Engineer: The site on holo-[acyl-carrier-protein] synthase mixes nonpolar side chains with charges of both signs, so a binder must cover greasy surface without stranding polar groups.

The target: MEIFGIGTDIIEISRIKKSLESDGFLRRIFTDNEIEYFESRGMKRESVAATFSAKEAISKAVGTGIRGFNFNDIEVLRDEKGRPYVIAHGNFKKLCSDNNICEIKVSLSHCREYAVANAMAITRSE

The starting minibinder: GIDEEKLVDDVFNWLDTPAMIAFLKKEGIKADDVNDLVMYFFVKSSDENKIKKFASLFAAAKESGGKKLNDLIDFLEEIIEEVRNQ

Here is the predicted structure of the unmutated complex.
């Protein structure tokens, strides 16, 4: 197994405010499952910002331009222990397959003003 | 400085006008794609000079009835590429 790429993104949490006011924009960026997760947690800005930052970090880790896939082709959910995990859809899934990316690991954190995400794309060397 | 929330609202409202809906359809431009670029820019950008340039390109696009919209789109794509190469 080899590291295909890594990505880091940081976002000012206050800048997510406008996207929370626009349902159409939210559904352009986030999957239904991600929005359900946000709603279950009270639509907290830090959760939305961290998830957006994760998608950016993942995009950087795979090294693509913005037009290669939609942001909601990258799905970032939480398991029962609250750990983030990544599901690839659509054109993003094709990009991962074409590059032998078998796994994308993410780590999210935030403070009062900022959210940060790190992503690592891993290839299978078989 | 510039009221960023109003500027974003002004862009979204302009793109939803019947004239711009027809123009975007004729040009093969998806309104959702433009809206995503705008939101990405305002989520990721705090550089006042870039926000001023956005406002200037938007004004030019409005005055041209959308004909200069590609100048705004090119600027937004340039900023996104810059952010993603950091």
């Amino acid at each position: 197994m080899e590291i295909f790429g890594i990505g880091t993104d940081i976002i000012e949490i206050s800048r997510i405010k406008k996207s929370l006011e626009s349902d159409g924009f939210l559904r352009r960026i986030f999957t239904d499952n991600e929005i359900e997760y946000f709603e279950s947690r009270g639509m907290k800005r830090e959760s939305v910002a961290a998830t957006f930052s994760a998608k950016e970090a993942i995009s950087k880790a795979v090294g693509t331009g913005i037009r290669g896939f939609n942001f909601n082709d990258i799905e970032v959910l939480r398991d029962e222990k609250g750990r983030p995990y990544v599901i690839a859809h659509g054109n993003f899934k094709k990009l991962c397959s074409d590059n032998n990316i078998c796994e994308i690991k993410v780590s999210l954190s935030h403070c009062r003003e900022y959210a940060v995400a790190n992503a690592m794309a891993i290839t299978r060397s078989e | 400085g510039i009221d960023e929330e109003k500027l974003v609202d002004d862009v979204f409202n302009w793109l939803d006008t019947p004239a711009m809906i027809a123009f975007l359809k004729k040009e093969g431009i998806k309104a959702d794609d433009v809206n995503d670029l705008v939101m990405y820019f305002f989520v990721k950008s705090s550089d006042e000079n870039k926000i001023k340039k956005f406002a200037s390109l938007f004004a030019a696009a409005k005055e041209s009835g959308g004909k200069k919209l590609n100048d705004l789109i090119d600027f937004l794509e340039e900023i996104i590429e810059e952010v993603r190469n950091q």

Analyst: Every structure here, and every gain, loss or tie, is computed rather than measured.

Engineer: If the starting design, our first baseline, acquires Asp33→Trp, which way does binding move?

Analyst: Downward, the prediction says. Asp33, on binder helix 3, only grazes target Arg28. The variant cannot be placed reliably, so contacts don't explain the loss.

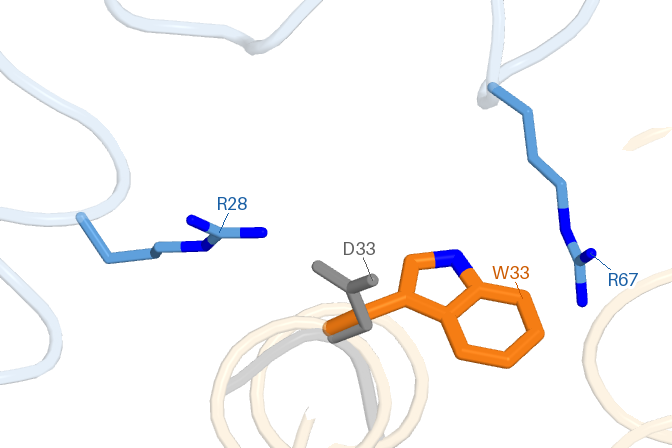
Asp33→Trp on the baseline pose near Arg28 and Arg67, with the old side chain gray, the new orange and target residues blue. In every panel, a dashed line is a polar contact in that particular model; the text goes by what most predictions agree on, which may be fewer bonds.

Engineer: What does Asp9→Glu/Asp32→Glu/Lys44→Asn do to the interaction?

Analyst: It greatly loosens the modelled interaction. Binder Asp9 has no steady partner, while Asp32 rests against target Arg28. Lys44, on helix 3, pairs with target Asp9 and hydrogen-bonds to the Ile10 backbone. Losing that positive charge may matter, but no substitution is isolated.

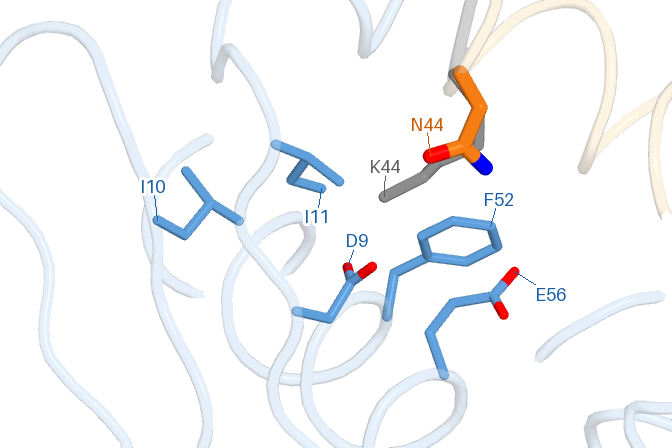
Lys44→Asn with target Asp9, Ile10 and Ile11.

Engineer: Is complex formation favoured or disfavoured by Asp33→Ala/Leu37→Pro/Arg84→Glu?

Analyst: Disfavoured, as computed. Arg84, on helix 5, forms a salt bridge with target Glu56, which glutamate could repel. Asp33 and Leu37 hardly reach the target, though proline could distort helix 3.

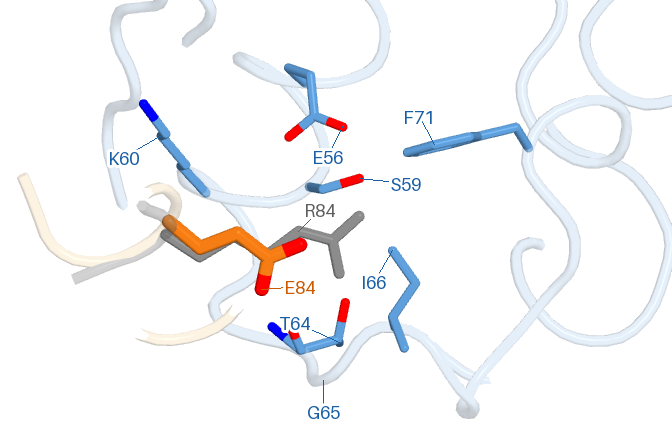
Arg84→Glu on the baseline pose, with target Glu56, Gly65 and Ile66.

Engineer: Suppose the baseline takes Glu4→Arg. Where does binding go?

Analyst: It is predicted to fall. Glu4, on helix 1, makes a salt bridge with target Arg15, and reversing the charge probably turns attraction into repulsion.

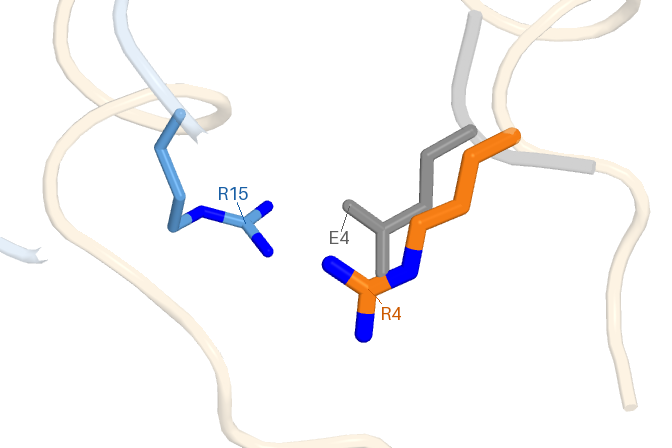
Glu4→Arg on the baseline pose, with target Arg15.

Engineer: How does Phe42→Gly affect the interaction?

Analyst: It loosens it in the model. Phe42 hydrogen-bonds to target Arg15 through its backbone, which glycine also has, so that contact doesn't explain the result. Glycine may instead destabilise helix 3.

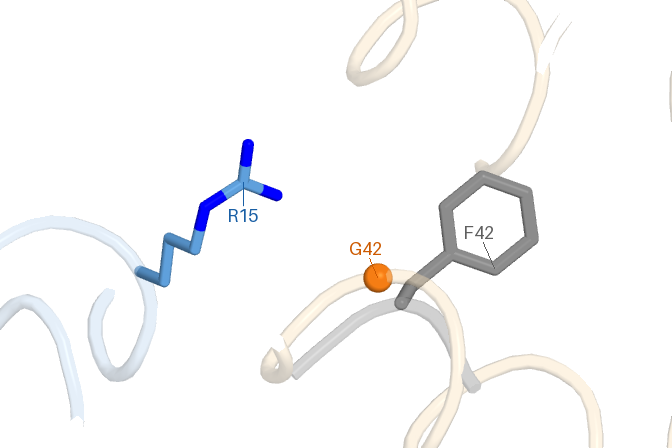
Phe42→Gly with target Arg15.

Engineer: Does Glu4→Gln/Met39→Gln/Glu77→Tyr favour or disfavour the complex?

Analyst: The prediction strongly disfavours it. The binder gives up the charges pairing Glu4 with target Arg15 and Glu77, on helix 5, with target Arg67. Met39, on helix 3 against target Phe25, also turns polar. Any of these could contribute.

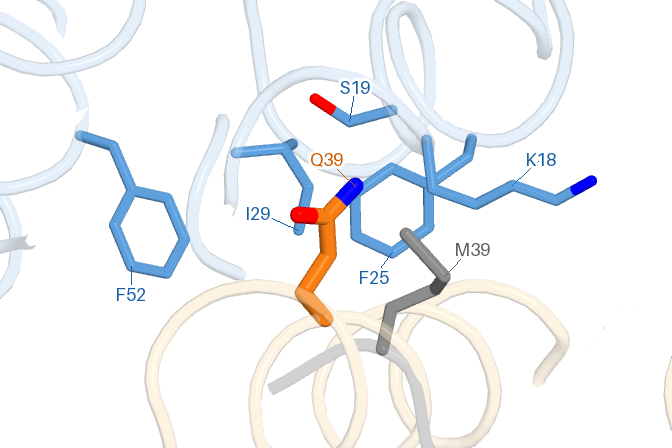
Met39→Gln on the baseline pose, with target Ser19, Phe25 and Ile29.

Engineer: With Val8→Tyr/Tyr40→Lys/Arg84→Leu, which direction would binding take?

Analyst: Downward, by prediction. Val8 has no regular contact, but Tyr40, on helix 3, hydrogen-bonds to target Glu56 and lies against Phe71. Lysine lacks its ring, and leucine cannot replace Arg84's salt bridge. Their effects can't be separated.

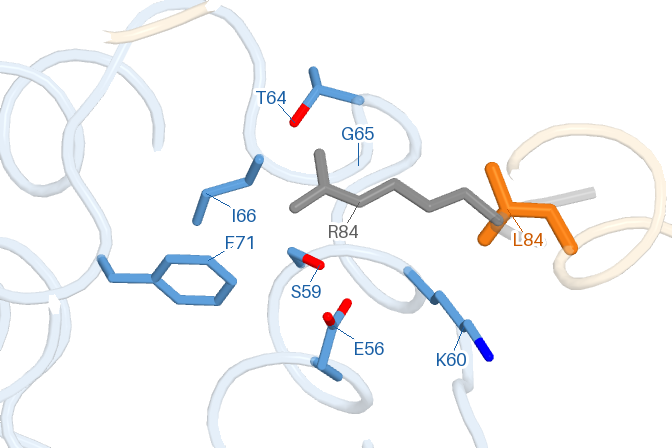
Arg84→Leu with target Glu56, Ile66 and Phe71.

Engineer: Say what Asp9→Glu/Asp36→Ala/Arg84→Leu does to the interaction.

Analyst: It is expected to loosen it. Alanine cannot keep the salt bridge from Asp36, on helix 3, to target Arg28, and Arg84's charge goes again. Neither can be blamed alone.

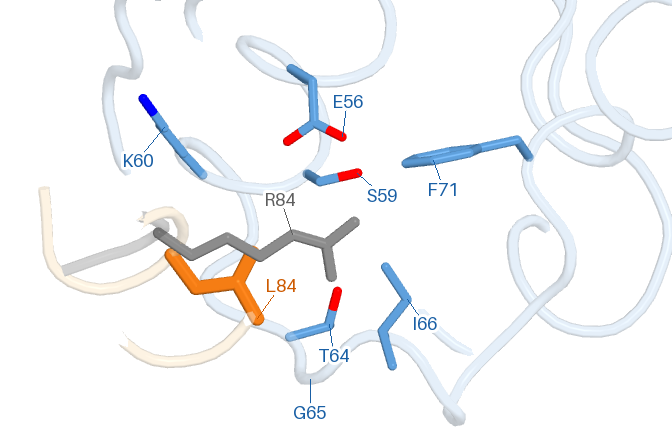
Arg84→Leu on the baseline pose, with target Glu56, Thr64 and Gly65.

Engineer: Is association favoured or disfavoured by Lys52→Asp?

Analyst: Disfavoured, in the model. Binder Lys52, on helix 4, has no lasting contact with the target, so the interface offers no explanation.

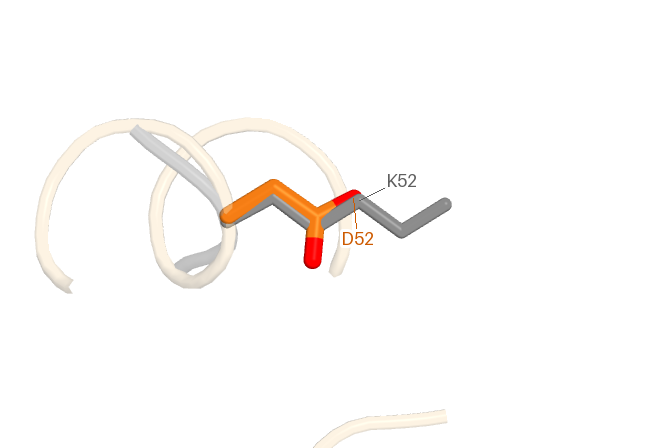
Lys52→Asp on the baseline pose, with no target residue close enough to draw.

Engineer: If the baseline acquires Val43→Ala, how does binding move?

Analyst: Predicted binding drops. Val43, on helix 3, nestles against target Ile11 and Phe52, and alanine is probably too small to fill that nonpolar space.

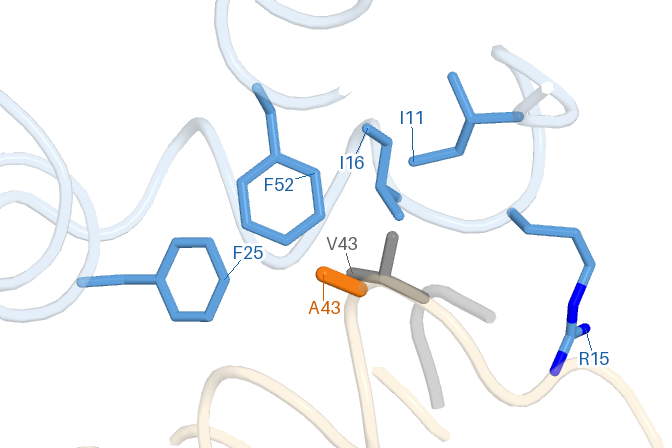
Val43→Ala with target Ile11, Ile16, Phe25 and Phe52.

Engineer: What does Arg84→Ile alone do to the interaction?

Analyst: It loosens the computed interaction. Besides pairing with target Glu56, Arg84 hydrogen-bonds to the backbone of Thr64 and Gly65 and leans on Ile66. Isoleucine offers only nonpolar contact, suggesting that arginine's reach and polar tip matter.

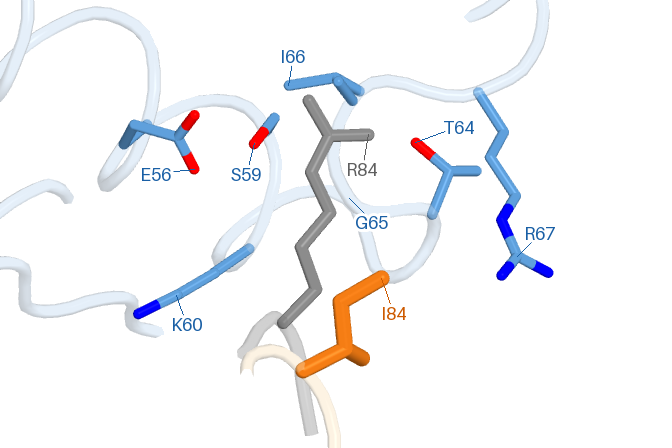
Arg84→Ile with target Glu56, Thr64, Gly65 and Ile66.

Engineer: Is the complex favoured or disfavoured by Met39→Asn?

Analyst: Strongly disfavoured, as modelled. Methionine lies against target Phe25, where a polar amide would plausibly shed water without gaining hydrogen bonds. With no dependable structure for the variant, that is an inference. The starting design remains the baseline.

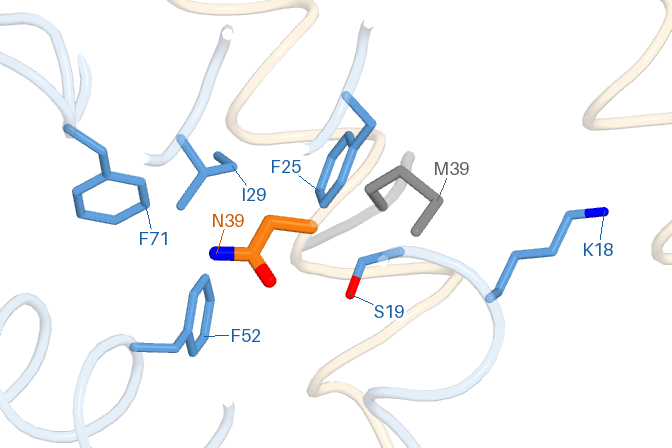
Met39→Asn on the baseline pose, with target Phe25, Ile29 and Phe52.

Engineer: Given Val8→Met/Ser45→Ile/Ile80→Arg, which way would binding go?

Analyst: Upward, by prediction, and this becomes the baseline. Met8, on helix 1, now brushes target Lys18 and Ser19. Loop residue 45 keeps its backbone hydrogen bond to target Arg15, while position 80 loses its contact with Ile66.

Elsewhere, binder Glu81 replaces Glu77 as the partner of target Arg67. Arg84 gains a hydrogen bond to the target's Ile66 backbone, but leaves Glu56 and nears the like-charged Arg67, and Lys44 releases the target's Ile10 backbone. No single substitution can take the credit.

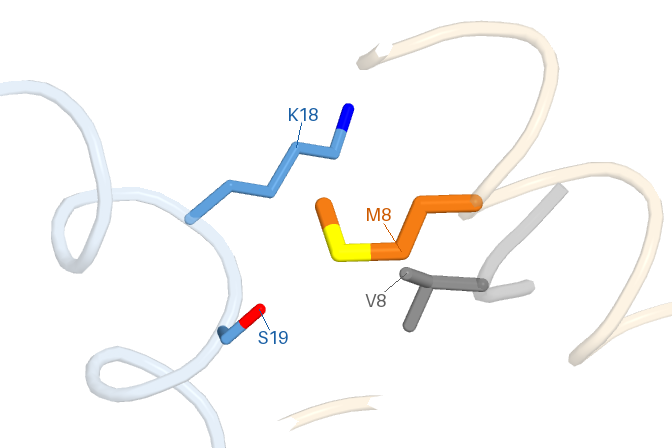
Val8→Met with target Lys18 and Ser19.

Engineer: What does Met39→Gly do to the interaction in this round?

Analyst: It tightens the modelled interaction and is carried forward. Methionine sits against target Ser19, Phe25 and Ile29, whereas glycine only skims the latter two. The binder shifts, bringing Met8 against target Ser19 and Glu5 against the like-charged Glu21, while Asp32 and Asp36 lose their salt bridges to target Arg28. Removing the side chain may let helix 1 settle closer without burying an amide, though asparagine and glutamine are judged on a different baseline.

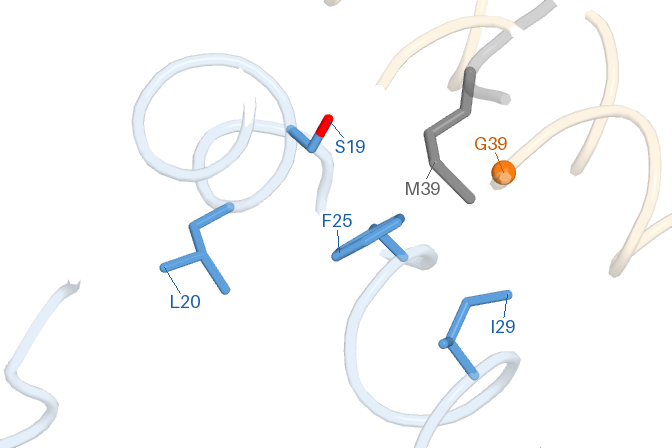
Met39→Gly with target Ser19, Phe25 and Ile29.

Engineer: Does Asp9→His favour or disfavour complex formation?

Analyst: It heavily disfavours it in the prediction. Binder Asp9, on helix 1, now hydrogen-bonds to target Ser22 and the Asp23 backbone, despite that residue's like charge. Histidine bonds to target Glu21 instead. Met8 also comes off target Ser22 and Phe25, and Phe12 off Gly24, so the short aspartate appears to hold this helix in position.

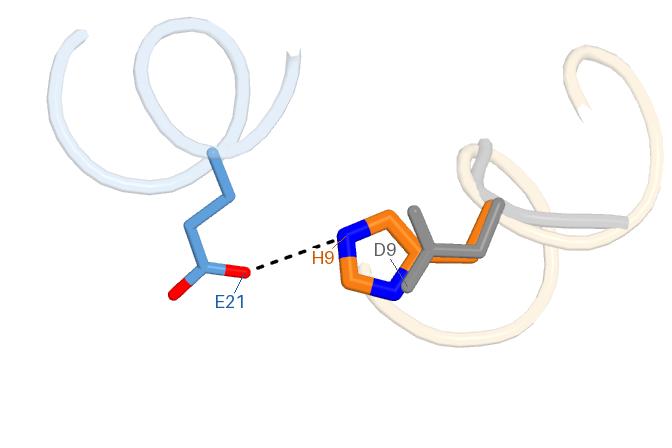
Asp9→His with target Glu21, the old binder laid onto the new pose.

Engineer: Were the baseline to acquire Asn35→Tyr, where would binding move?

Analyst: Probably nowhere; the prediction stays about flat, and Asn35 remains. Either residue on helix 3 rests against target Arg28, and the ring brings no evident net benefit. The variant also loses Glu77's pairing with target Arg67, which the current baseline has regained.

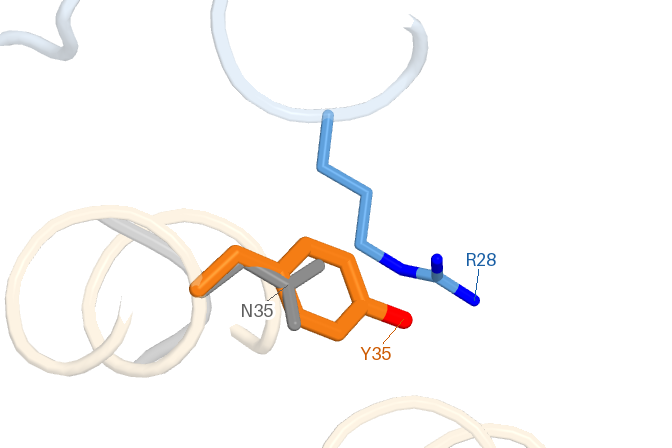
Asn35→Tyr with target Arg28.

Engineer: Say how Asp16→Tyr changes the interaction.

Analyst: It sharply loosens the predicted interaction. Asp16, on helix 1, forms a salt bridge with target Arg28 in this baseline. Bulky, neutral tyrosine cannot supply that charge, which likely matters more since Asp32 and Asp36 have given up that role.

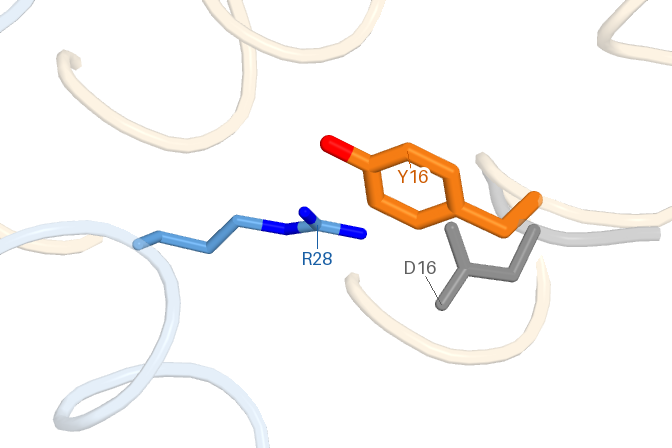
Asp16→Tyr with target Arg28.

Engineer: Is complex formation favoured or disfavoured by Asp32→Gln?

Analyst: Strongly favoured, as computed, and it joins the baseline. Asp32, on helix 3, touches target Asn70 and hydrogen-bonds to it through its own backbone. Glutamine stays against Asn70 but bonds to the target's Arg28 backbone. Its longer, neutral side chain can donate a hydrogen bond, unlike aspartate's, which may explain the gain.

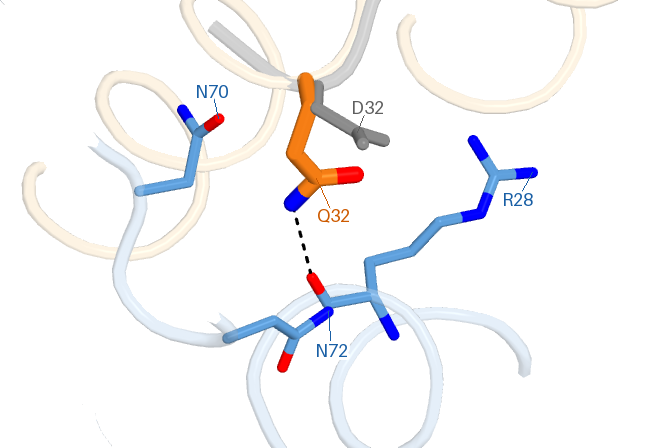
Asp32→Gln with target Arg28, Asn70 and Asn72.

Engineer: If that baseline takes Ile45→Trp, which way does binding move?

Analyst: Steeply downward in the model, so Ile45 stays. The loop's backbone hydrogen bond to target Arg15 gives way to a glancing contact. Glu4 comes off target Lys18 and Glu5 off Ser22, while Ser46 trades packing for a hydrogen bond with Arg15, and Glu81 pairs with target Arg67. The large ring may unseat the loop.

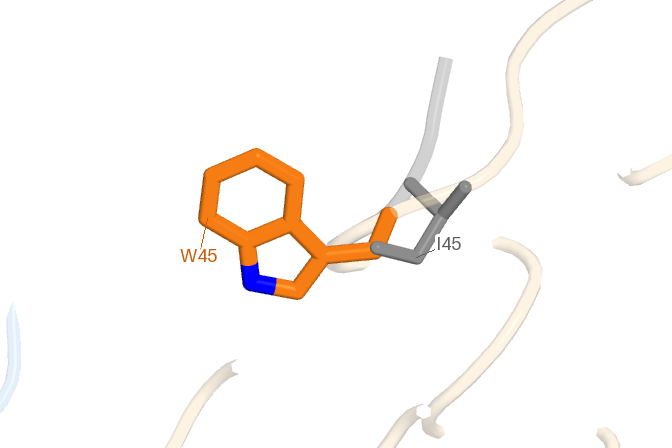
Ile45→Trp, with no target residue close enough to draw.

Engineer: Which design ranks best overall?

Analyst: The one carrying Val8→Met/Asp32→Gln/Met39→Gly/Ser45→Ile/Ile80→Arg. It is predicted to bind far better than the start, with a confidently modelled interface.

Its sequence: GIDEEKLMDDVFNWLDTPAMIAFLKKEGIKAQDVNDLVGYFFVKISDENKIKKFASLFAAAKESGGKKLNDLIDFLEEIREEVRNQ

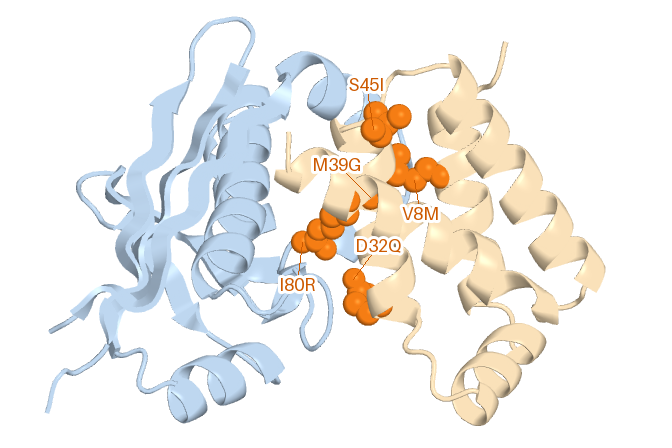
The whole final complex, with the target pale blue, the binder pale orange and side chains that differ from the start as orange spheres.

Engineer: What does this target want from a binder?

Analyst: On helix 1, the predictions favour acids at positions 4 and 16, facing target Arg15 and Arg28, and a short hydrogen-bond acceptor at 9 for the target's Ser22 loop. Nonpolar Met8 and Phe12 cover target Phe25.

On helix 3, they favour glutamine at 32 for the target's Arg28 backbone, glycine at 39, and valine's nonpolar bulk at 43 against target Ile11 and Phe52. Aromatic Tyr40 and positive Lys44 also engage the target, though neither is varied alone. The backbones of Phe42 and Ile45 hold target Arg15. On helix 5, arginine is preferred at 84; in the final model, both it and Arg80 pair with target Glu56, while Glu77 meets target Arg67.

The predictions argue against reversing the charge at 4 or 52, removing it at 16 or 84, shrinking 42 or 43, and placing histidine at 9, a polar amide at 39 or tryptophan at 33 or 45.